The binder covers a surface where three kinds of structure meet: a stretch of β-strands, a helix bearing two aromatic side chains, and loops containing prolines and acidic residues. This surface belongs to an Immunity protein 35 domain-containing protein from Bifidobacterium, and the sequence may represent just one domain. All structures and binding effects here are computed, not measured.

Target sequence: MDIHEAIKLAEQVYPNMGVFGAAQNDVAWIFGLDFKTAENHPSEVGLPQIAVDKQDGSIHQLTPGTDAFWHYMTPDTEEVPLSSL

The binder is a 124-residue nanobody, starting from this sequence: DVQLVESGGGLVQPGGSLRLSCAYSGSIDRVNRVDWYRQAPGKERELVAGIEIDDDTGADSTNYADSVKGRFTISRDSAKNTVYLQMNSLKPEDTAVYYCNAPILSRRFWRNYWGQGTQVTVSS

Folding the sequences together gives this model.
């Protein structure tokens, strides 16, 4: 799936959030999510970072120390500039 | 950026011991957790042990995969920016490439930094 389809899937699961950061590798699209409203959160820790599996579109939260984090956060992960979207 | 370099791998007989080292450098103040993973041929990469570093209290937290509990010990030397994996009572099923890993939060985005890996072979 392409990045736009992956963003739509992420926004369906997190409808009050938008993508503020993106990366990819061979297995997944990686998104950092933040709230769309003017309401601010006091901590940047705990904001969702997710993987969208490129094969089946499944969504996984990426928390350090979990199996999903090691699986999807591969060494060849590279940033995707959002300015081009 | 953080760089991680593993060392201490090698060939050892069953029942033997090895001590792996993971030296990290660069933005070391951001390193709050170091994990050891391993990948055997034809298998998925798996967590072996992790250490959450707490320099304020000195009370680091550790966790282990069930398959290595009681045989492997993770520790650190904060003066050297180095995490160790002491591997005792080694078995053939411990044969793998061992990787150290540090997740770093930068600009509200987790990034995953990996070493190059070190081969551990347990064979008679």
């Amino acid at each position: 799936m392409d990045i736009h389809e992956a963003i739509k899937l992420a926004e369906q699961v997190y409808p009050n959030m938008g993508v503020f950061g993106a990366a990819q590798n061979d297995v997944a699209w990686i998104f950092g999510l933040d709230f769309k409203t003017a309401e601010n959160h006091p901590s940047e820790v705990g904001l969702p970072q997710i993987a969208v599996d490129k094969q089946d579109g499944s969504i996984h939260q990426l928390t350090p120390g979990t199996d999903a984090f090691w699986h999807y956060m591969t060494p060849d992960t590279e940033e995707v500039p959002l300015s081009s979207l | 950026d953080v760089q991680l370099v593993e060392s201490g791998g090698g060939l050892v007989q069953p029942g033997g011991s090895l001590r792996l080292s993971c030296a990290y450098s660069g933005s070391i103040d951001r390193v709050n957790r170091v994990d050891w993973y391993r990948q055997a041929p034809g298998k998925e990469r798996e967590l072996v042990a992790g250490i959450e570093i707490d320099d304020d209290t000195g009370a680091d937290s550790t966790n282990y995969a069930d398959s290595v509990k009681g045989r492997f010990t993770i520790s650190r030397d904060s003066a050297k920016n180095t995490v160790y994996l002491q591997m005792n009572s080694l078995k053939p099923e411990d044969t793998a490439v061992y990787y150290c890993n540090a997740p770093i939060l930068s600009r509200r985005f987790w990034r995953n930094y990996w070493g190059q890996g070190t081969q551990v072979t347990v064979s008679s």

Numbering runs sequentially along each chain and follows no antibody scheme. Each variant is made from, and compared with, the best design so far, called the reference. Substitutions always refer to the binder.

## Phenylalanine at 112

What does N112F do in CDR3? The variant is a poorer predicted binder. N112 lies against the target's F69 and M73 and hydrogen-bonds to the M73 backbone. Phenylalanine cannot make that side-chain bond and may be too bulky here, and the model finds no reliable placement for the variant.

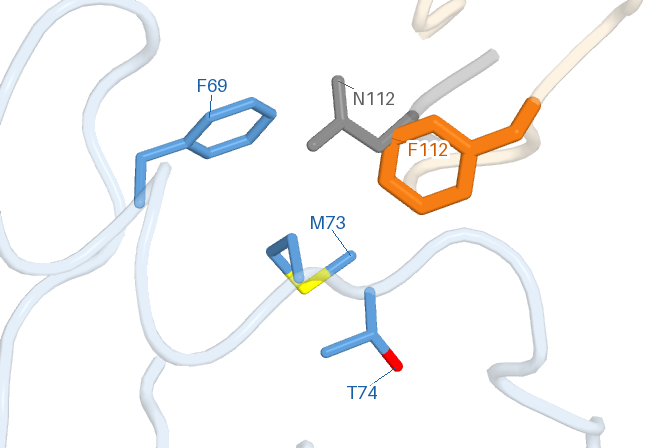
N112F beside the target's F69, M73 and T74, with the old side chain in gray, the new one in orange and target residues in blue. In every panel, a dashed line is a polar contact in that particular model; the text goes by what most predictions agree on, which may be fewer bonds.

## Positions 29 and 33

How does the CDR1 pair D29S+R33K fare? It ranks better and becomes the reference. Position 29 has no consistent target contact either way. R33 only grazes the target's G65, whereas K33 rests against the helix residue W70, a ring that suits lysine's hydrocarbon stem and positive tip.

Elsewhere, the binder's N32 replaces P103 against the target's P64, N112 trades its M73 hydrogen bond for contact with P75, and W114 bonds to the P75 backbone. Neither substitution is tested alone, so the credit cannot be divided.

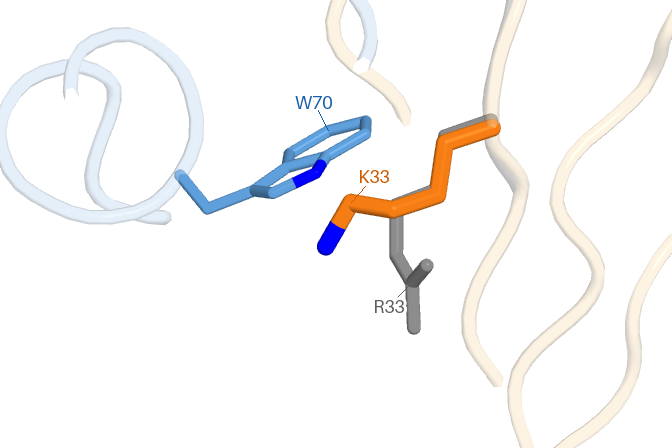
R33K with the target's W70, the old binder laid onto the new pose.

## Tyrosine at 108

What follows from R108Y in CDR3? The predicted effect is strongly negative. R108 lies along the target's F20 and L47 and forms a salt bridge with D34. Tyrosine offers neither the charge nor the flexibility, which may be why the variant cannot be placed with confidence.

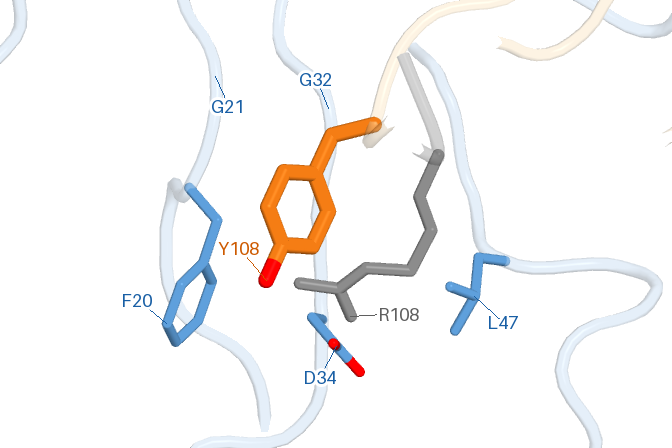
R108Y among the target's F20, G21, G32, D34 and L47.

## Positions 110 and 112

How does W110F+N112I compare? It is much less likely to bind, by the model. W110 makes a backbone hydrogen bond to the target's Q49 and touches Q49, P64 and F69, while N112 touches P75. A smaller ring may fill the space at 110 less well, but the variant's pose is uncertain and either change could be responsible.

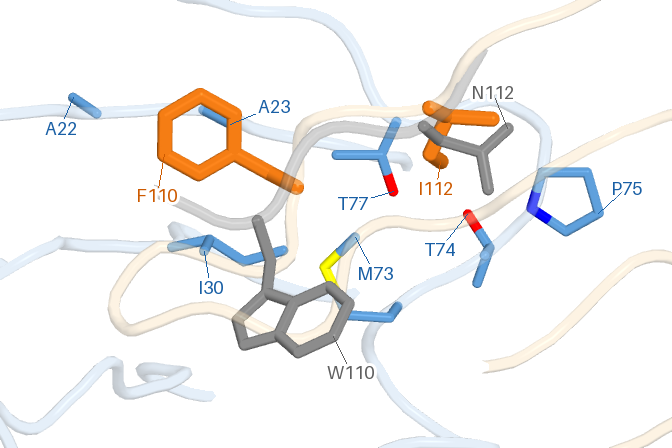
W110F+N112I laid onto the earlier pose, with target residues including A22, I30, M73 and P75.

## Threonine at 111

What is the effect of R111T in CDR3? The variant ranks far worse. R111 rests against the target's E79 and forms a salt bridge with it. Threonine is short and neutral, so losing that pairing is a plausible cause, though no dependable pose emerges to confirm it.

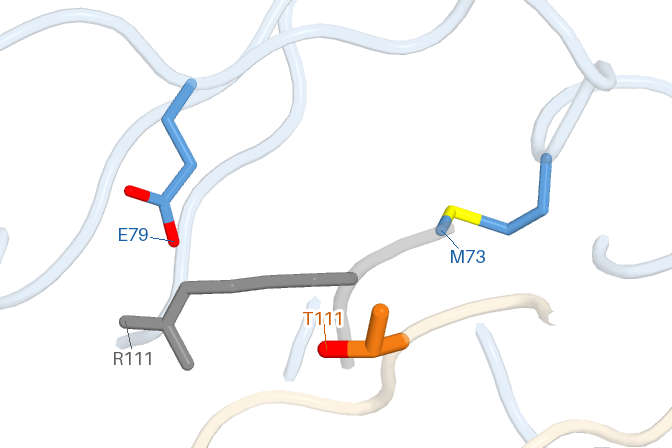
R111T near the target's M73 and E79.

## Valine at 112

What happens with N112V? This variant is predicted to bind much more tightly and takes over as the reference. V112 keeps asparagine's contact with the target's P75 and adds T77, while the binder's N101 gains a hydrogen bond to the P75 backbone. A compact, nonpolar side chain seems to fit the proline ring and threonine methyl group, whereas the earlier phenylalanine may have been too large.

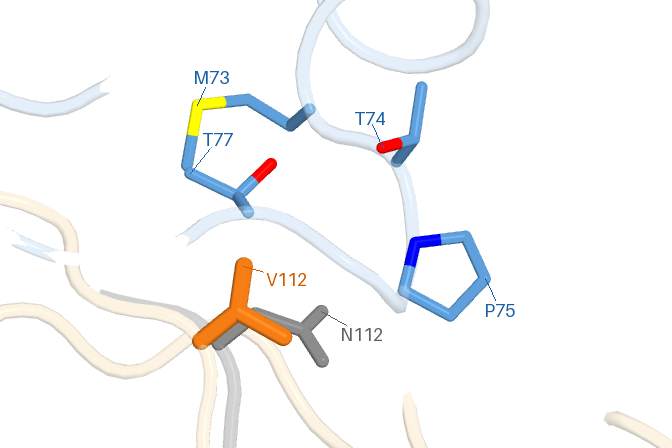
N112V beside the target's M73, T74, P75 and T77.

## Positions 30 and 112

Where does R30I+V112K stand? It is a far poorer predicted binder, with no trustworthy pose. The binder's R30, in CDR1, has no lasting target contact, while V112 sits against the target's P75 and T77. A long, charged lysine in that spot is the likelier problem, but the pair does not isolate it.

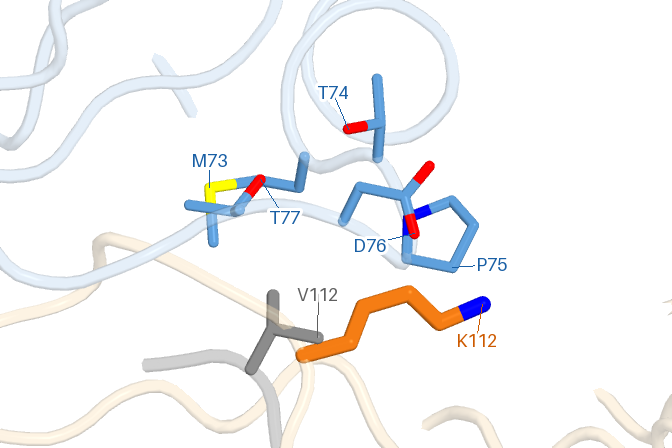
V112K laid onto the earlier pose, with the target's M73, T74, P75, D76 and T77.

## Threonine at 109

What does F109T bring to CDR3? The predicted effect is large and negative. F109 spreads across the target's strands, touching F20, G21, A22, A23, F31, G32 and Q49. Glycines and alanines leave room for a flat ring to lie close to the backbone. Threonine probably covers too little of this patch, and the model cannot settle on a pose.

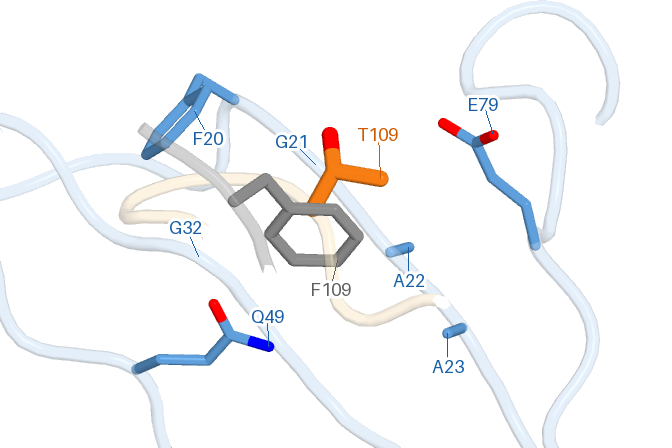
F109T laid onto the earlier pose, with target residues including G21, A22, G32 and Q49.

## Leucine at 108

How does R108L fare? It is predicted to bind more weakly. Arginine's contacts with the target's F20 and L47 and its salt bridge to D34 give way to leucine contacts with the target's P42 and V45. The binder's F109 also loses touch with F31. The new nonpolar contacts apparently do not repay the losses.

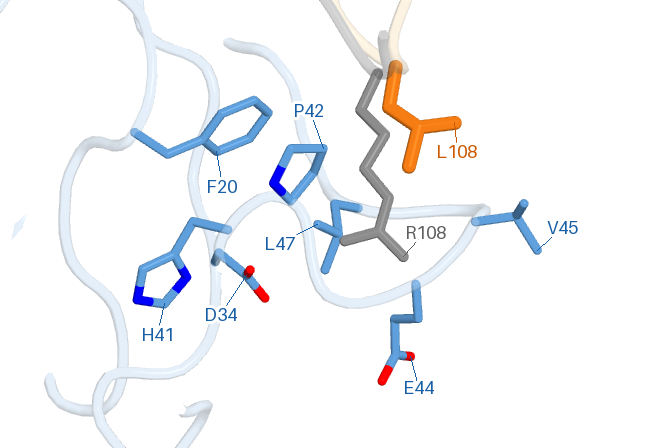
R108L with target residues including F20, D34, P42, V45 and L47.

## Tryptophan at 33

What comes of K33W in CDR1? The variant ranks much worse. K33 leans on the target's W70, and although two aromatic rings can stack, the model gives no convincing arrangement here. Added bulk or lost charge could be the cause.

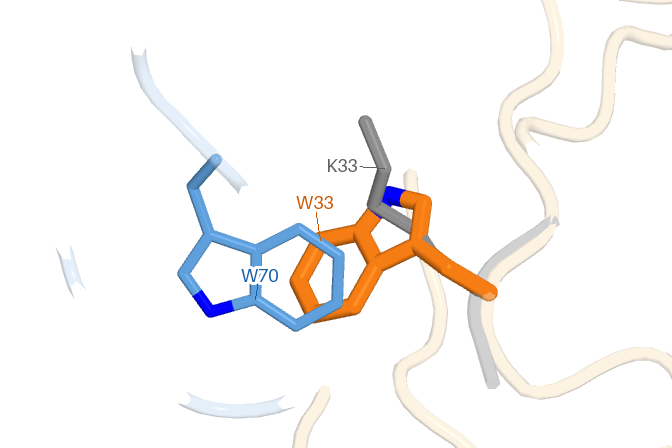
K33W laid onto the earlier pose, beside the target's W70.

## Leucine at 103

What does P103L do in CDR3? The variant is more likely to bind, by the model, and is carried forward. Proline touches the target's F69, and leucine reaches both F69 and M73, nonpolar partners that suit it. The binder's N32 moves from the target's P64 to F69, and F109 adds the target's I30. Fuller hydrophobic contact may explain the gain.

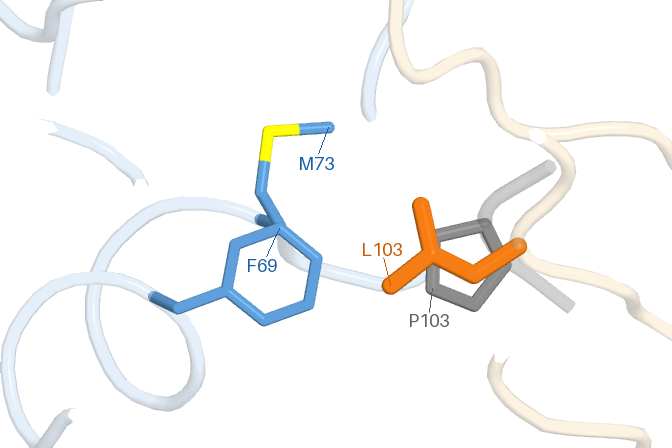
P103L beside the target's F69 and M73.

## Positions 107 and 111

How does the CDR3 pair R107Y+R111Y compare? By the model, it is far less likely to bind, and its placement is unresolved. R107 merely brushes the target's F20, but R111 holds the salt bridge to E79. Losing that bridge would fit the R111T result, although position 107 may contribute.

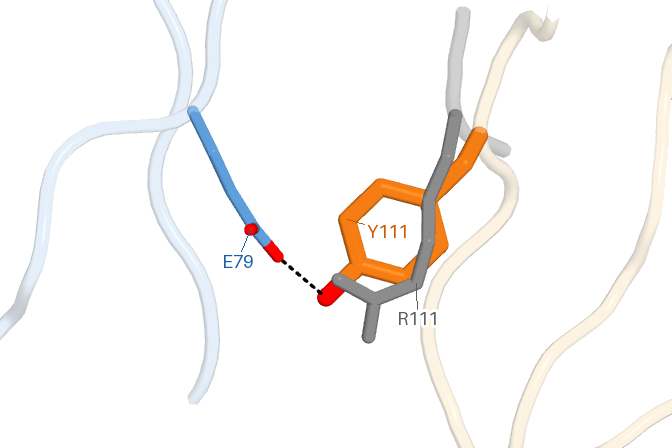
R111Y beside the target's E79.

## Positions 103 and 109

What results from L103P+F109M? The variant is predicted to bind much more weakly. The restored proline touches the target's P64, F69 and W70 but not M73. M109 keeps G21, G32 and Q49 and picks up F20, while losing the target's A22, A23, I30 and F31.

The pose shifts, separating the binder's N32 from F69, K33 from W70 and Y37 from P75, though V112 gains F69. Proline has already ranked below leucine, so methionine cannot take all the blame.

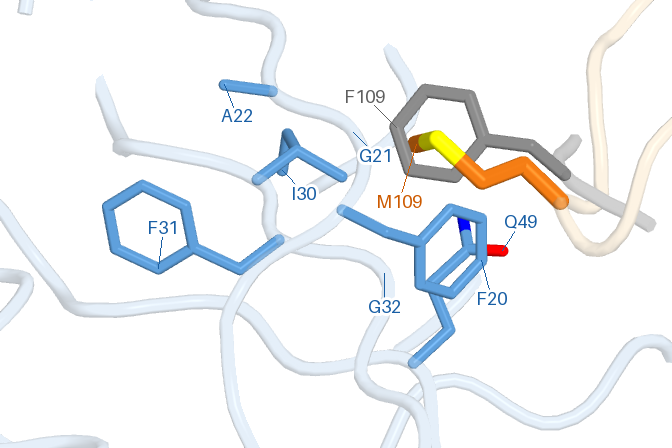
F109M among target residues including F20, G21, G32 and Q49.

## Leucine at 33

What is the outcome of K33L? It is a much poorer predicted binder. Leucine touches the target's W70 just as lysine does, so the contacts do not explain the drop. Taken with K33W, it suggests that lysine's charge or slender shape matters.

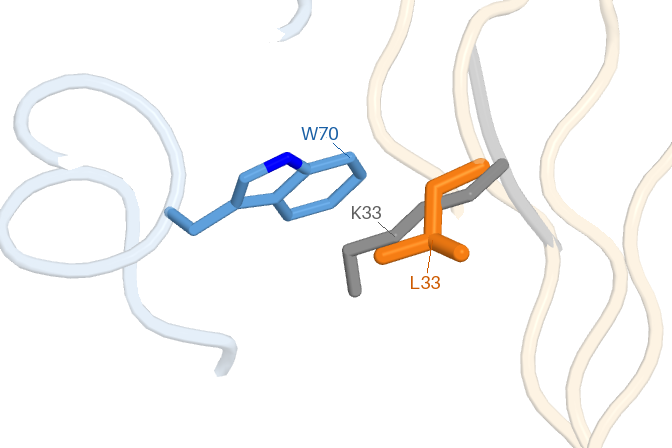
K33L beside the target's W70.

## Positions 32 and 109

How does N32L+F109I rank? It ranks far worse. In CDR1, L32 touches the target's P64 instead of F69. I109 retains the target's G21, I30, F31 and Q49 but loses A22, A23 and G32, perhaps because a branched side chain cannot lie as flat as a ring.

The binder shifts, and its R30, R107 and V112 find new partners, including a salt bridge from R107 to the target's E79. However, K33 leaves W70, Y37 leaves P75, and the binder's R45 loses its salt bridge to D76. The two substitutions' effects cannot be separated.

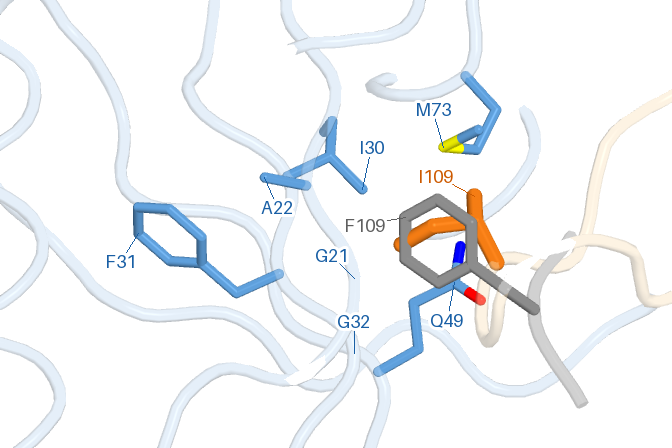
F109I among target residues including G21, I30, F31 and Q49.

## Positions 108 and 110

What does R108I+W110F do? The predicted effect is sharply negative, and no credible pose is found. In this reference, R108 touches the target's F20 and L47, and W110 spans Q49, P64 and F69. Both become smaller, and either loss of coverage could matter.

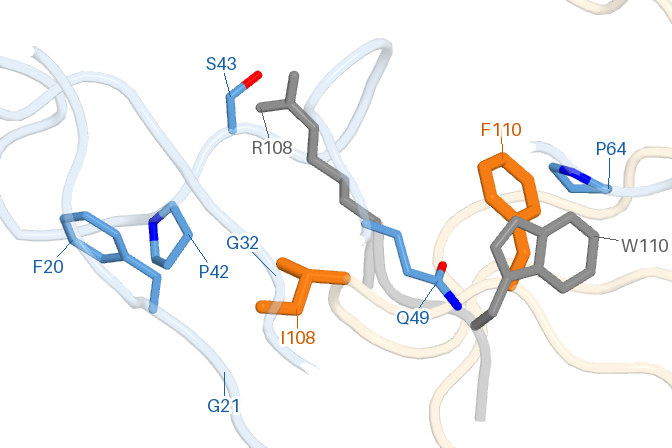
R108I+W110F with target residues including F20, G32, Q49 and P64.

## What this target wants

The best design carries D29S+R33K+P103L+N112V. It ranks far better than the start, and its predicted interface is confident.

Final sequence: DVQLVESGGGLVQPGGSLRLSCAYSGSISRVNKVDWYRQAPGKERELVAGIEIDDDTGADSTNYADSVKGRFTISRDSAKNTVYLQMNSLKPEDTAVYYCNALILSRRFWRVYWGQGTQVTVSS

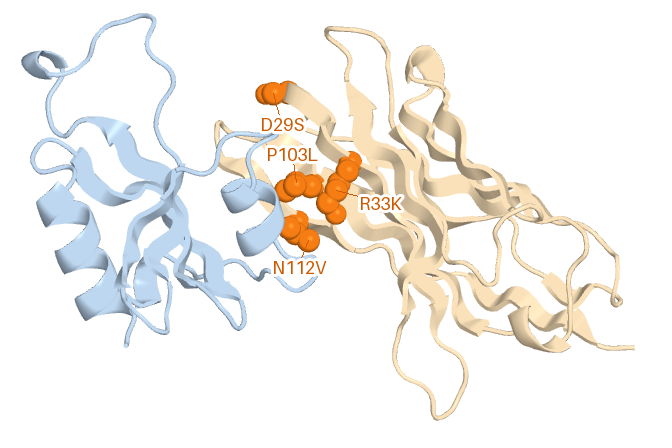
The final complex, with the target in pale blue, the binder in pale orange and side chains that differ from the start as orange spheres.

The predictions favor an interface carried mainly by CDR3. Phenylalanine at 109 covers the target's strands, and tryptophan at 110 spans Q49, P64 and F69, though it is only ever replaced alongside another change. Arginine is preferred at 111, opposite the target's E79, and at 108, along F20 and L47. Modest nonpolar side chains suit two other sites: leucine at 103 against the target's F69 and M73, and valine at 112 against P75 and T77.

In CDR1, the model prefers lysine at 33 against the target's W70. The binder's Y37, N101 and W114 gather around the target's P75, its R45 pairs with D76, and its E52 touches W70, but none of these is varied.

The predictions argue against shrinking F109, removing the arginines at 108 or 111, putting a large ring at 112, or exchanging K33 for a hydrophobic residue.